The target is a DUF3906 domain-containing protein, possibly a single domain of it, and its residues carry no prefix: MYLYRMEVTIEGDRIPVIVAAENDQAAFSLVDVELEKYFLKPPEVDDATLYEKKRIHRGGGFVLPPKETG

The starting antibody Fv, with heavy (H:) and light (L:) chains each numbered sequentially: VH: EVQLVQSGAEVKKPGASVKVSCKASGYTFSYANIHWVRQAPGQGLEWIGGINPYTGKAYYRRKFQGRVTMTADTSTSTVYMELSSLRSEDTAVYYCARGPVFSLKPIRGLGYWGQGTLVTVSS VL: DVQVTQSPSSLSASVGDRVTITCRSSQSLLSSNGYNLLSWYLHKPGKAPQLLIYDASNRLSGVPDRFSGSGSGTDFTLTISSLQPEDFATYYCLQTLTRPRTFGQGTKVEIK

Folding the sequences together gives this model.
Amino acid sequence: MYLYRMEVTIEGDRIPVIVAAENDQAAFSLVDVELEKYFLKPPEVDDATLYEKKRIHRGGGFVLPPKETG
Amino acid sequence: EVQLVQSGAEVKKPGASVKVSCKASGYTFSYANIHWVRQAPGQGLEWIGGINPYTGKAYYRRKFQGRVTMTADTSTSTVYMELSSLRSEDTAVYYCARGPVFSLKPIRGLGYWGQGTLVTVSS
Amino acid sequence: DVQVTQSPSSLSASVGDRVTITCRSSQSLLSSNGYNLLSWYLHKPGKAPQLLIYDASNRLSGVPDRFSGSGSGTDFTLTISSLQPEDFATYYCLQTLTRPRTFGQGTKVEIK
């Protein structure tokens, strides 16, 4: 089991997505599932990027830094 | 080091098809989308479309819809762009480029490009 | 489709000059959560394009400090503070707010 930190781009918005999955395939599928739950209409994902993953045994997490302002 | 290596130049007649390859190395292939951009002689850059290499989901500029197909082979880390019903105005250098990635130095654009593939369409 | 128009189409300059290139979008490129989805590329004949600036103002790691980007919404500027010999190239802006992604027509920077 891995914890995945991902970023998707939808209409120029960059949205962090965290999923727990057994492998990369399951993670990308779960991202689609979670986005469809979150948005009222199916989103047009322009890019989906894996930021990092970590194996979880007893727990784990990611610190999500503040949005970059440039 | 990240590299995108494209197949060699092609000469085609009008009405034919061309399939350009783009082999990726130096990163995990399925972690970023691949985009295709072309430049006709004396013209600017034109975005053609992109593909998610892991899902195989592709999206194309409307003017190419029906003539372009993008596919990915994860076993060889290679993306293909096939353009059919070629016309003389399709003569261009075709580039593949890697979409946004996160790393120690995040890149939120087309940061890595293939060397380009010249496709010439002449009668 | 969103159109982006560059100005000027070409310019002549000397080493050491300050160069300013503008990019105007047919609609705002500001996303709902505050990103300006405009980037700047450098392109030399026979070479692949190079990313310089993303999100209007973020310089890619390794790009010299003389390159800077500014602007928001519909009006954007690339500035080269002191032109160097390697900067003679064609520059393109690219909008990525909406599909299709659209490049500006290019600005050729030539030696005077």
């Amino acid at each position: 089991m891995y914890l995945y930190r991902m970023e998707v781009t939808i209409e120029g918005d960059r949205i962090p997505v965290i999923v727990a999955a057994e492998n990369d395939q399951a993670a990308f599928s779960l991202v689609d599932v979670e986005l469809e739950k979150y948005f009222l209409k199916p989103p047009e994902v322009d890019d989906a990027t894996l930021y990092e993953k970590k194996r979880i045994h007893r727990g784990g997490g990611f610190v999500l830094p503040p949005k970059e302002t440039g | 080091e990240v590299q995108l290596v494209q197949s060699g130049a092609e000469v085609k007649k009008p009405g034919a098809s061309v399939k350009v390859s783009c082999k990726a190395s130096g990163y995990t292939f399925s972690y970023a989308n691949i985009h295709w951009v072309r430049q006709a002689p004396g013209q600017g850059l034109e975005w053609i479309g992109g593909i998610n290499p892991y899902t195989g989901k592709a999206y194309y500029r409307r003017k190419f819809q029906g003539r372009v197909t993008m596919t990915a082979d994860t076993s060889t880390s290679t993306v293909y762009m096939e353009l059919s019903s070629l016309r003389s105005e399709d003569t261009a250098v075709y580039y593949c480029a890697r979409g946004p990635v996160f790393s120690l130095k995040p890149i939120r654009g087309l940061g890595y490009w293939g060397q380009g593939t010249l496709v010439t369409v002449s009668s | 489709d969103v159109q982006v128009t560059q100005s000027p189409s070409s310019l002549s300059a000397s080493v050491g000059d300050r160069v300013t290139i503008t990019c105007r979008s047919s609609q705002s490129l500001l996303s709902s959560n505050g990103y300006n989805l405009l980037s700047w590329y450098l392109h030399k004949p026979g070479k692949a394009p190079q990313l310089l600036i993303y999100d209007a103002s973020n310089r890619l790691s390794g790009v010299p400090d003389r390159f800077s980007g500014s602007g928001s919404g519909t009006d954007f500027t690339l500035t080269i503070s002191s032109l160097q010999p390697e900067d003679f190239a064609t520059y393109y802006c690219l909008q990525t707010l909406t599909r299709p992604r659209t490049f500006g027509q290019g600005t050729k920077v030539e030696i005077k």

All structures and outcomes here are computed predictions, and none has been tested by experiment.

The first step makes four swaps: H:N52Y, H:Y54L, H:S103F and H:R108Y. At the start, H:N52 grazes A48, H:Y54 lies against D24, Q25 and F28, and H:S103 has no lasting contact. H:R108 forms salt bridges with E7 and E68 but sits beside the positive R14.

The result is a predicted gain, and this design becomes the reference, the one that further swaps are made on and compared with. H:Y52 hydrogen bonds to the V45 backbone and rests on V45, D47 and A48. H:L54 keeps the same neighbors, and H:F103 stays clear of the target. H:Y108 hydrogen bonds to E7 and lies against R14, plausibly relieving charge repulsion, though no single swap can take the credit.

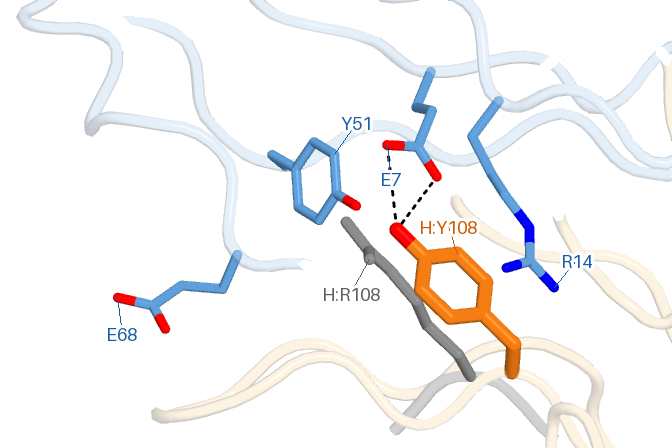
H:R108Y near E7, R14, Y51 and E68, with the old side chain gray, the new one orange and target residues blue. The close-ups each come from a single predicted structure, whose polar contacts are dashed; only those that persist from model to model count as bonds in the text.

Step 2 tries H:F102I in CDR-H3, where the phenylalanine touches E7, T49 and Y51. Predicted binding is essentially unchanged, and the reference stays. Isoleucine still reaches E7 and Y51, suggesting that the aromatic ring and its contact with T49 are dispensable.

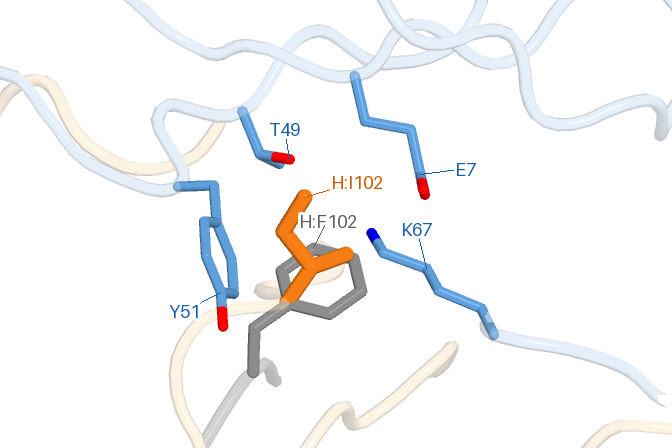
H:F102I with target residues E7, T49, Y51 and K67.

Step 3 pairs H:Y31G with H:G99I. H:Y31, in CDR-H1, touches D24 and L50, hydrogen bonding to D24 and, backbone to backbone, to L50. H:G99 has no stable contact.

The pair is predicted to bind more tightly and is carried forward. H:G31 keeps only the backbone bond, H:I99 brushes T49, and H:P106 and H:Y108 gain packing on target strands, while CDR-H2 loses some contacts. Isoleucine may help shape CDR-H3, but the two effects are not separated here.

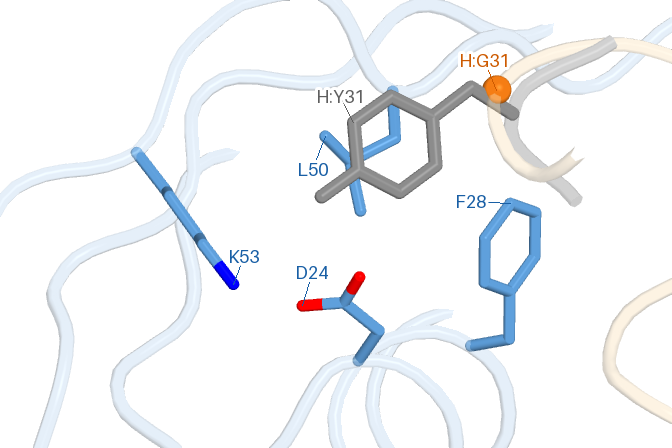
H:Y31G with target residues D24, F28, L50 and K53.

Step 4 is H:A32V, at an alanine that only just reaches A48 and T49. This swap is expected to help, and it joins the reference. Valine packs against T49 and H:P106 picks up E7, although L:R99 loses a bond to the D46 backbone. The branched side chain probably fills space beside the strand that alanine leaves open.

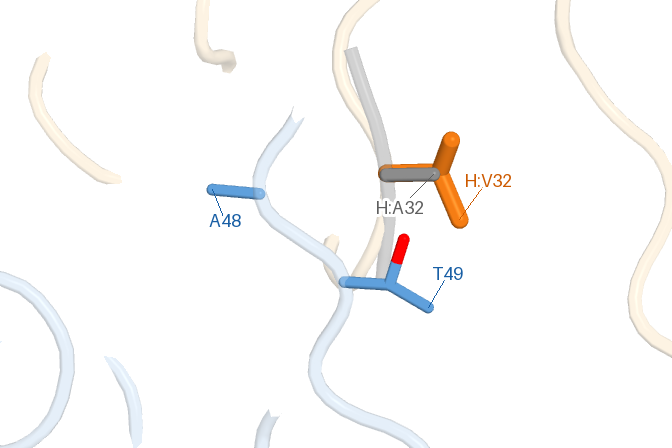
H:A32V beside target residues A48 and T49.

In step 5, H:G31Y restores tyrosine where glycine offers only its backbone bond to L50. Predicted binding is about level, so the reference keeps glycine. Tyrosine hydrogen bonds to D24 and touches D24, F28 and L50, while H:F29 and H:T55 gain packing. These extra contacts bring no evident benefit. The tie also suggests that the predicted gain in step 3 owes more to H:G99I.

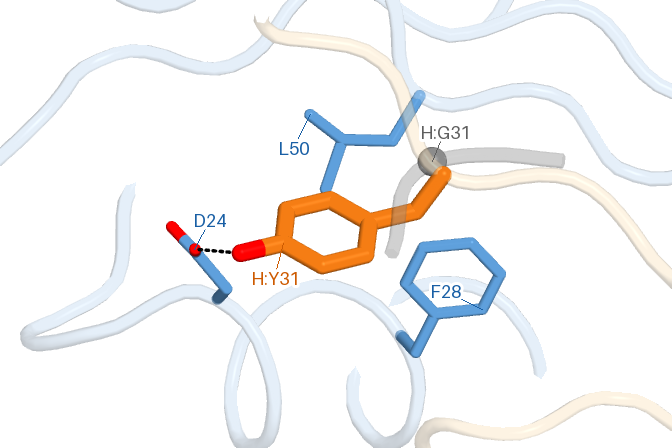
H:G31Y with target residues D24, F28 and L50.

Step 6 combines H:S30V, H:I99L, L:D55E and L:T96F. H:S30 has no regular partner, H:I99 grazes T49, L:D55 forms a salt bridge with R14, and L:T96 grazes D46.

A large predicted loss follows, and the swaps are dropped. L:E55 keeps the salt bridge and the other new residues touch only lightly. Despite some new contacts elsewhere, H:N33 loses its bonds to the D46 and A48 backbone, and H:Y52 its bond to V45. The altered shapes may push the loops off this strand, though the responsible swap is unknown.

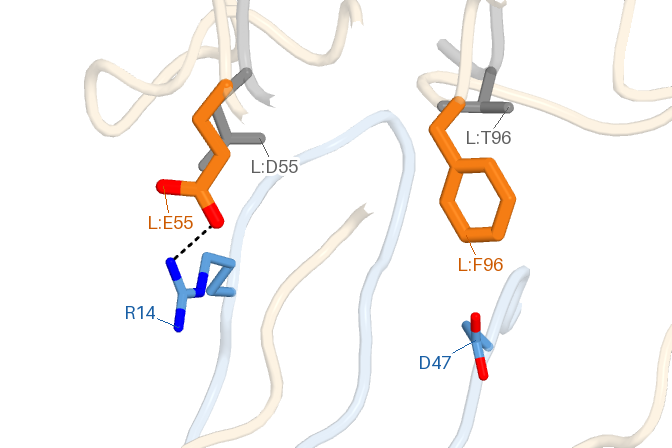
L:D55E and L:T96F with target residues R14 and D47.

Step 7 makes H:Y59Q, L:S32K, L:Y35R and L:R101H. H:Y59 skims D46, the L:S32 backbone bonds to D13, L:Y35 lies on R14, and L:R101 forms salt bridges with D46 and D47.

The variant is predicted to bind far more weakly and is set aside. It cannot be placed reliably on the target, so its contacts are unknown. Putting arginine beside R14 and taking it away from the two aspartates are both plausible causes.

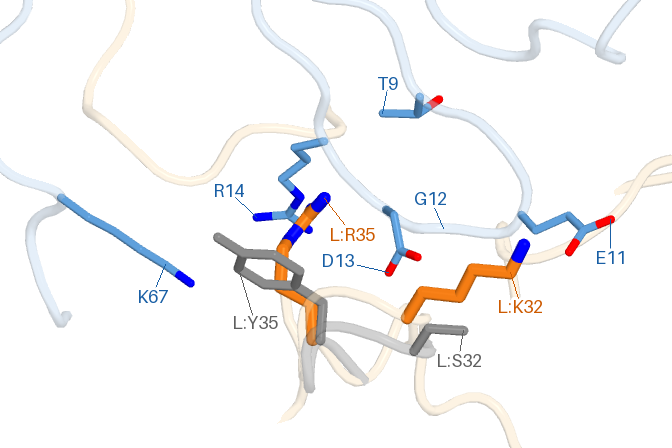
L:Y35R and L:S32K laid onto the reference's pose, with T9, E11, G12, D13, R14 and K67.

Step 8 brings H:G31S, L:N33H, L:L37I and L:R99K. H:G31 bonds to L50, L:N33 contacts D13, and L:L37 rests on G12. L:R99 bonds to the V45 backbone and forms a salt bridge with D46.

Predicted binding is reduced, and the reference stands. Most contacts survive, but L:K99 touches D46 without the salt bridge, and CDR-H2 loses contacts with D46 and Q25. The missing charge pair is a reasonable suspect, though it is not tested alone.

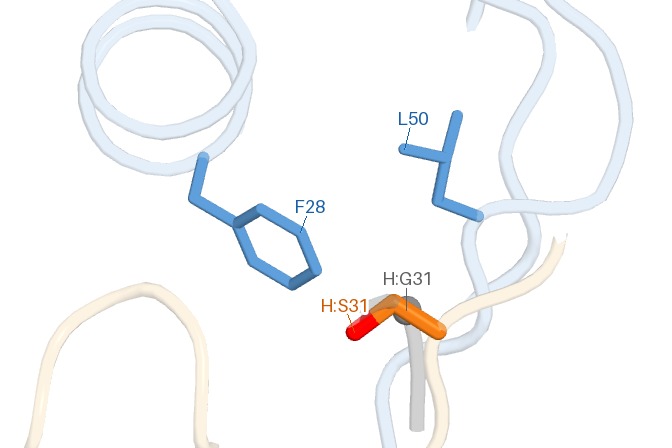
H:G31S with target residues F28 and L50.

Step 9 tests L:N33S in CDR-L1. The asparagine lies against D13 and bonds to it through its own backbone. The swap is expected to hurt and is not kept. Serine retains the backbone bond and trades the packing for a side-chain hydrogen bond, while H:Y52 loses its hold on D46 and H:Y59 gains a bond there. A new hydrogen bond apparently need not repay lost packing.

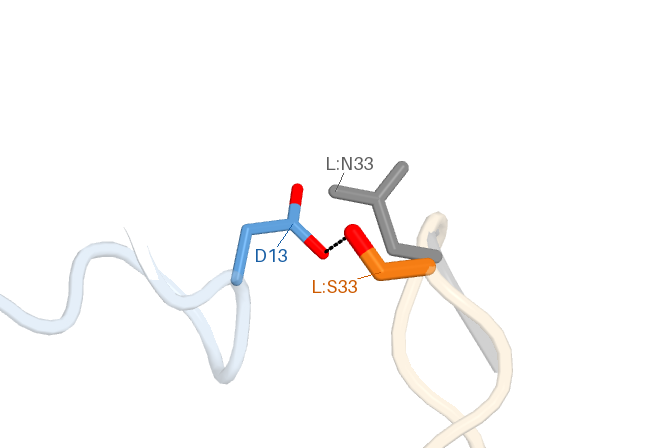
L:N33S beside target residue D13.

Step 10 is the reversal H:Y108R. The tyrosine hydrogen bonds to E7 and sits among T9, R14 and D47. Predicted binding falls sharply, so tyrosine stays. No dependable complex emerges, but this single swap shows that the position matters. A neutral ring probably suits this mixed-charge patch because it can bond to E7 without repelling R14.

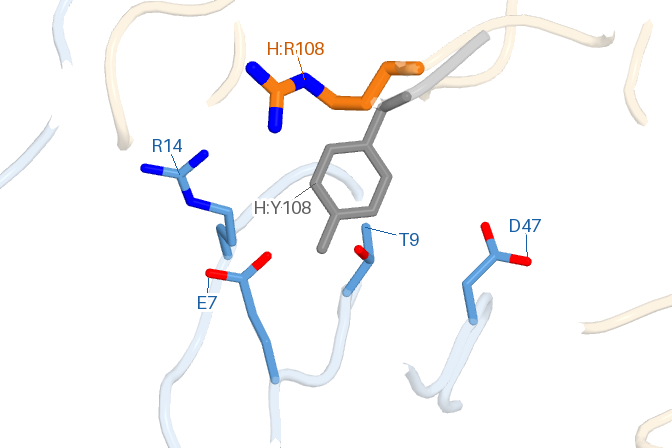
H:Y108R with target residues E7, T9, R14 and D47.

Step 11 groups H:G31Y, H:V32A, H:N33D and H:Y108R. H:G31 bonds to L50 and H:V32 touches T49. H:N33 bonds to D47 and the backbone of D46 and A48, while H:Y108 occupies the patch around E7 and R14.

The predicted loss is large, with no trustworthy placement, and nothing is retained. H:Y108R could account for this alone. Aspartate beside D46 and D47 is likely to be repelled too, but its cost cannot be read from this step.

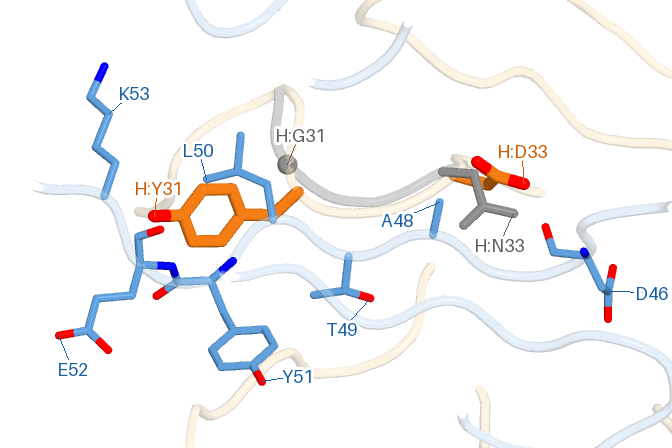
H:G31Y and H:N33D laid onto the reference's pose, with D46, A48, T49, L50, Y51, E52 and K53.

Step 12 makes H:K105E, at a CDR-H3 lysine that forms a salt bridge with E68. The design is predicted to bind more weakly, so lysine remains. Glutamate finds no stable partner, and new contacts by H:T55 and L:R99 do not compensate. The likely reason is that attraction to E68 gives way to repulsion.

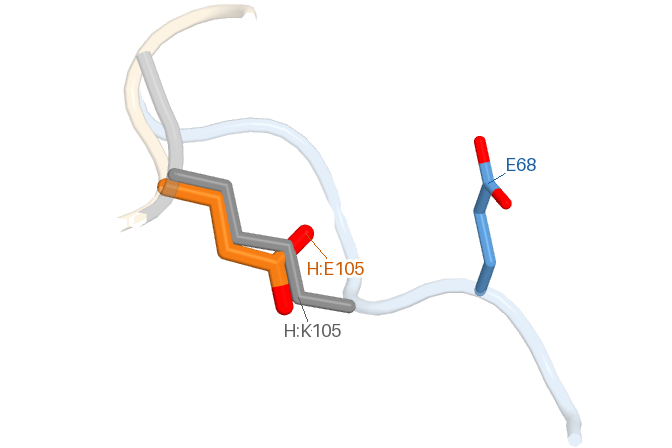
H:K105E with target residue E68.

Step 13 couples H:Y52M with L:N33R. H:Y52 bonds to the V45 and D46 backbone and touches D46 and A48, while L:N33 contacts D13.

There is little predicted change, and the reference is retained. Methionine settles against F28 and A48, and L:R33 preserves the D13 contacts. Nonpolar packing may substitute for the tyrosine's hydrogen bonds, or the swaps may offset each other.

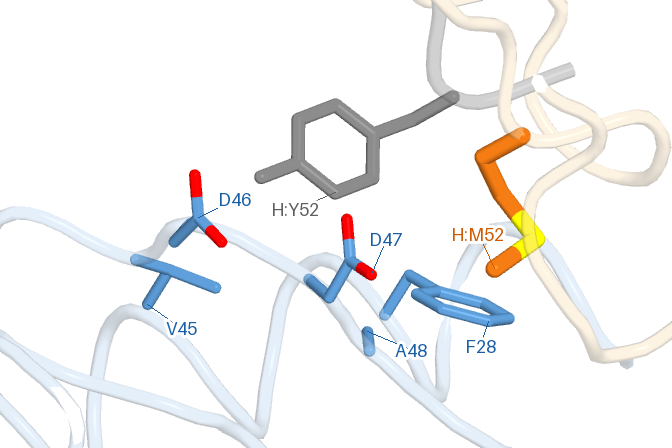
H:Y52M with target residues F28, V45, D46, D47 and A48.

Step 14 applies H:V32G, H:Y52N, L:Y35R and L:R99K. H:V32 touches T49, L:Y35 lies on R14, and both H:Y52 and L:R99 engage V45 and D46.

Predicted binding is greatly reduced, and the set is discarded. Without a credible pose, the cause can only be inferred: the heavy-chain swaps remove bulk along the strand, and L:R35 would again face a like charge in R14.

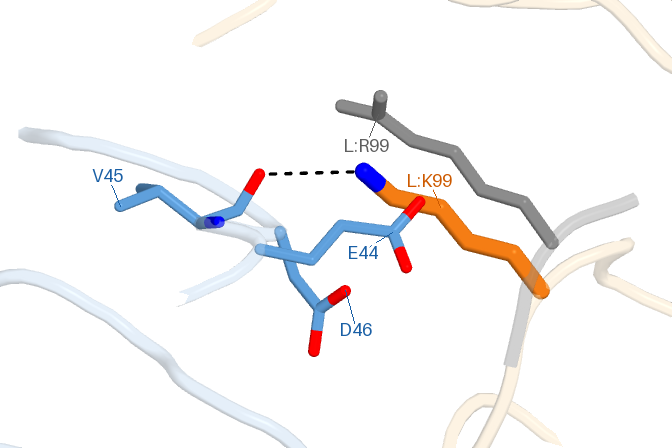
L:R99K with target residues E44, V45 and D46.

Step 15 consists of H:Y52N, H:L54Y, H:A58P and H:Y108R. H:Y52 holds the V45 and D46 backbone, and H:L54 meets the helix at D24, Q25 and F28. H:A58 has no consistent contact, and H:Y108 bonds to E7 beside R14.

Together these are expected to hurt badly, and the reference is unchanged. The complex is too uncertain to interpret. Three swaps undo step 1, including the one that is costly alone in step 10, so little can be learned about the proline.

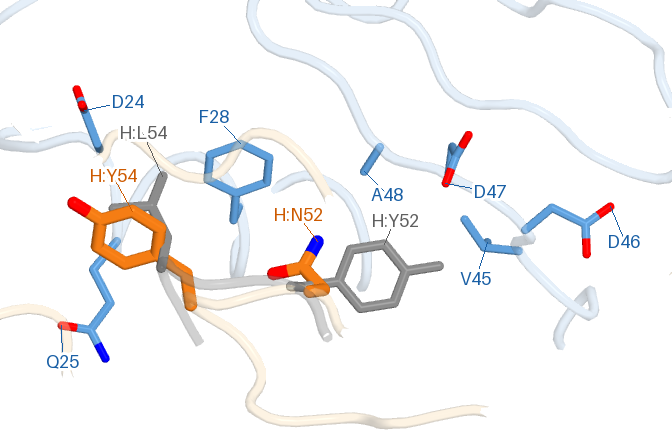
H:L54Y and H:Y52N with target residues D24, Q25, F28 and V45 to A48.

Step 16 tries H:G31H, where glycine's sole contact is the backbone bond to L50. Predicted binding is improved, making this the new reference. Histidine keeps that bond, hydrogen bonds to D24 and lies against D24 and L50. H:F29 gains Y51 and E52, and H:Y52 gains F28, although H:N33 loses its bond to D47. The smaller ring may fit beside D24 better than tyrosine, but their contacts are too similar to explain the difference.

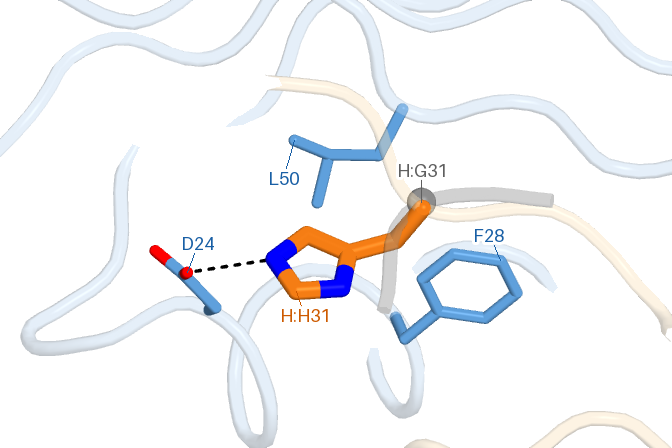
H:G31H with target residues D24, F28 and L50.

Step 17 introduces H:Y52R and H:Y108K. H:Y52 now touches F28 and A48 while bonding to the V45 and D46 backbone, and H:Y108 contacts E7, T9, R14 and D47.

The outcome is a steep predicted loss, and both tyrosines stay. No reliable binding arrangement is found. Lysine may be repelled by R14, as proposed for arginine in step 10, though H:Y52R could also contribute.

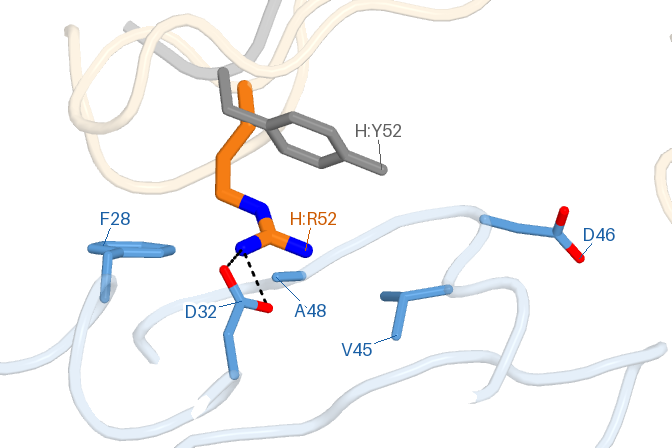
H:Y52R with target residues F28, D32, V45, D46 and A48.

Step 18 makes L:L97E in CDR-L3, where leucine lightly touches E11 and G12. Weaker binding is predicted, and the swap is not adopted. Glutamate lies against E11 and gains a backbone bond with G12, but H:F29, H:Y52 and H:V101 each lose some packing as other contacts form. Placing a negative charge next to E11 may outweigh the additions.

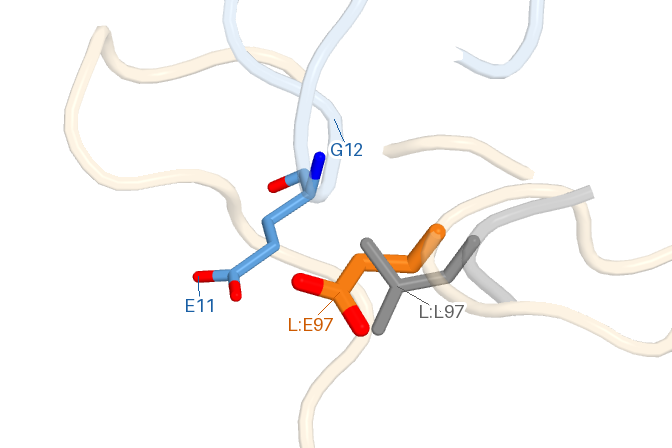
L:L97E with target residues E11 and G12.

The best design overall is the reference from step 16: VH: EVQLVQSGAEVKKPGASVKVSCKASGYTFSHVNIHWVRQAPGQGLEWIGGIYPLTGKAYYRRKFQGRVTMTADTSTSTVYMELSSLRSEDTAVYYCARIPVFFLKPIYGLGYWGQGTLVTVSS VL: DVQVTQSPSSLSASVGDRVTITCRSSQSLLSSNGYNLLSWYLHKPGKAPQLLIYDASNRLSGVPDRFSGSGSGTDFTLTISSLQPEDFATYYCLQTLTRPRTFGQGTKVEIK

It differs from the start by H:Y31H, H:A32V, H:N52Y, H:Y54L, H:G99I, H:S103F and H:R108Y. It is predicted to bind far more tightly than the starting antibody, and its interface is modelled with moderate confidence.

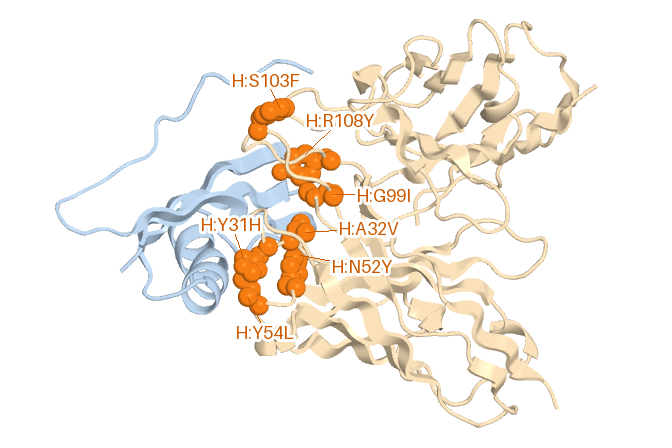
The final complex, with the target pale blue, the binder pale orange and side chains that differ from the start as orange spheres.

Against this target, the predictions favor a binder that follows the stretch from V45 to E52 with backbone hydrogen bonds and close packing. Histidine at H:31 links L50 to D24, valine at H:32 packs against T49, and H:N33 and H:Y52 bond to the target backbone, though methionine may serve at H:52. Nonpolar H:F29, H:L54 and H:P106 cover the strand and neighboring helix. At H:108, neutral, aromatic tyrosine is strongly preferred to arginine.

The predictions also favor keeping matched charges: H:K105 with E68 and, on less direct evidence, L:D55 with R14, L:R99 with D46, and L:R101 with D46 and D47. At L:33 they prefer a side chain large enough to pack against D13. They argue against positive side chains beside R14, negative ones beside E68 or E11, and combinations that loosen the heavy chain's hold on the strand, even when new contacts appear elsewhere.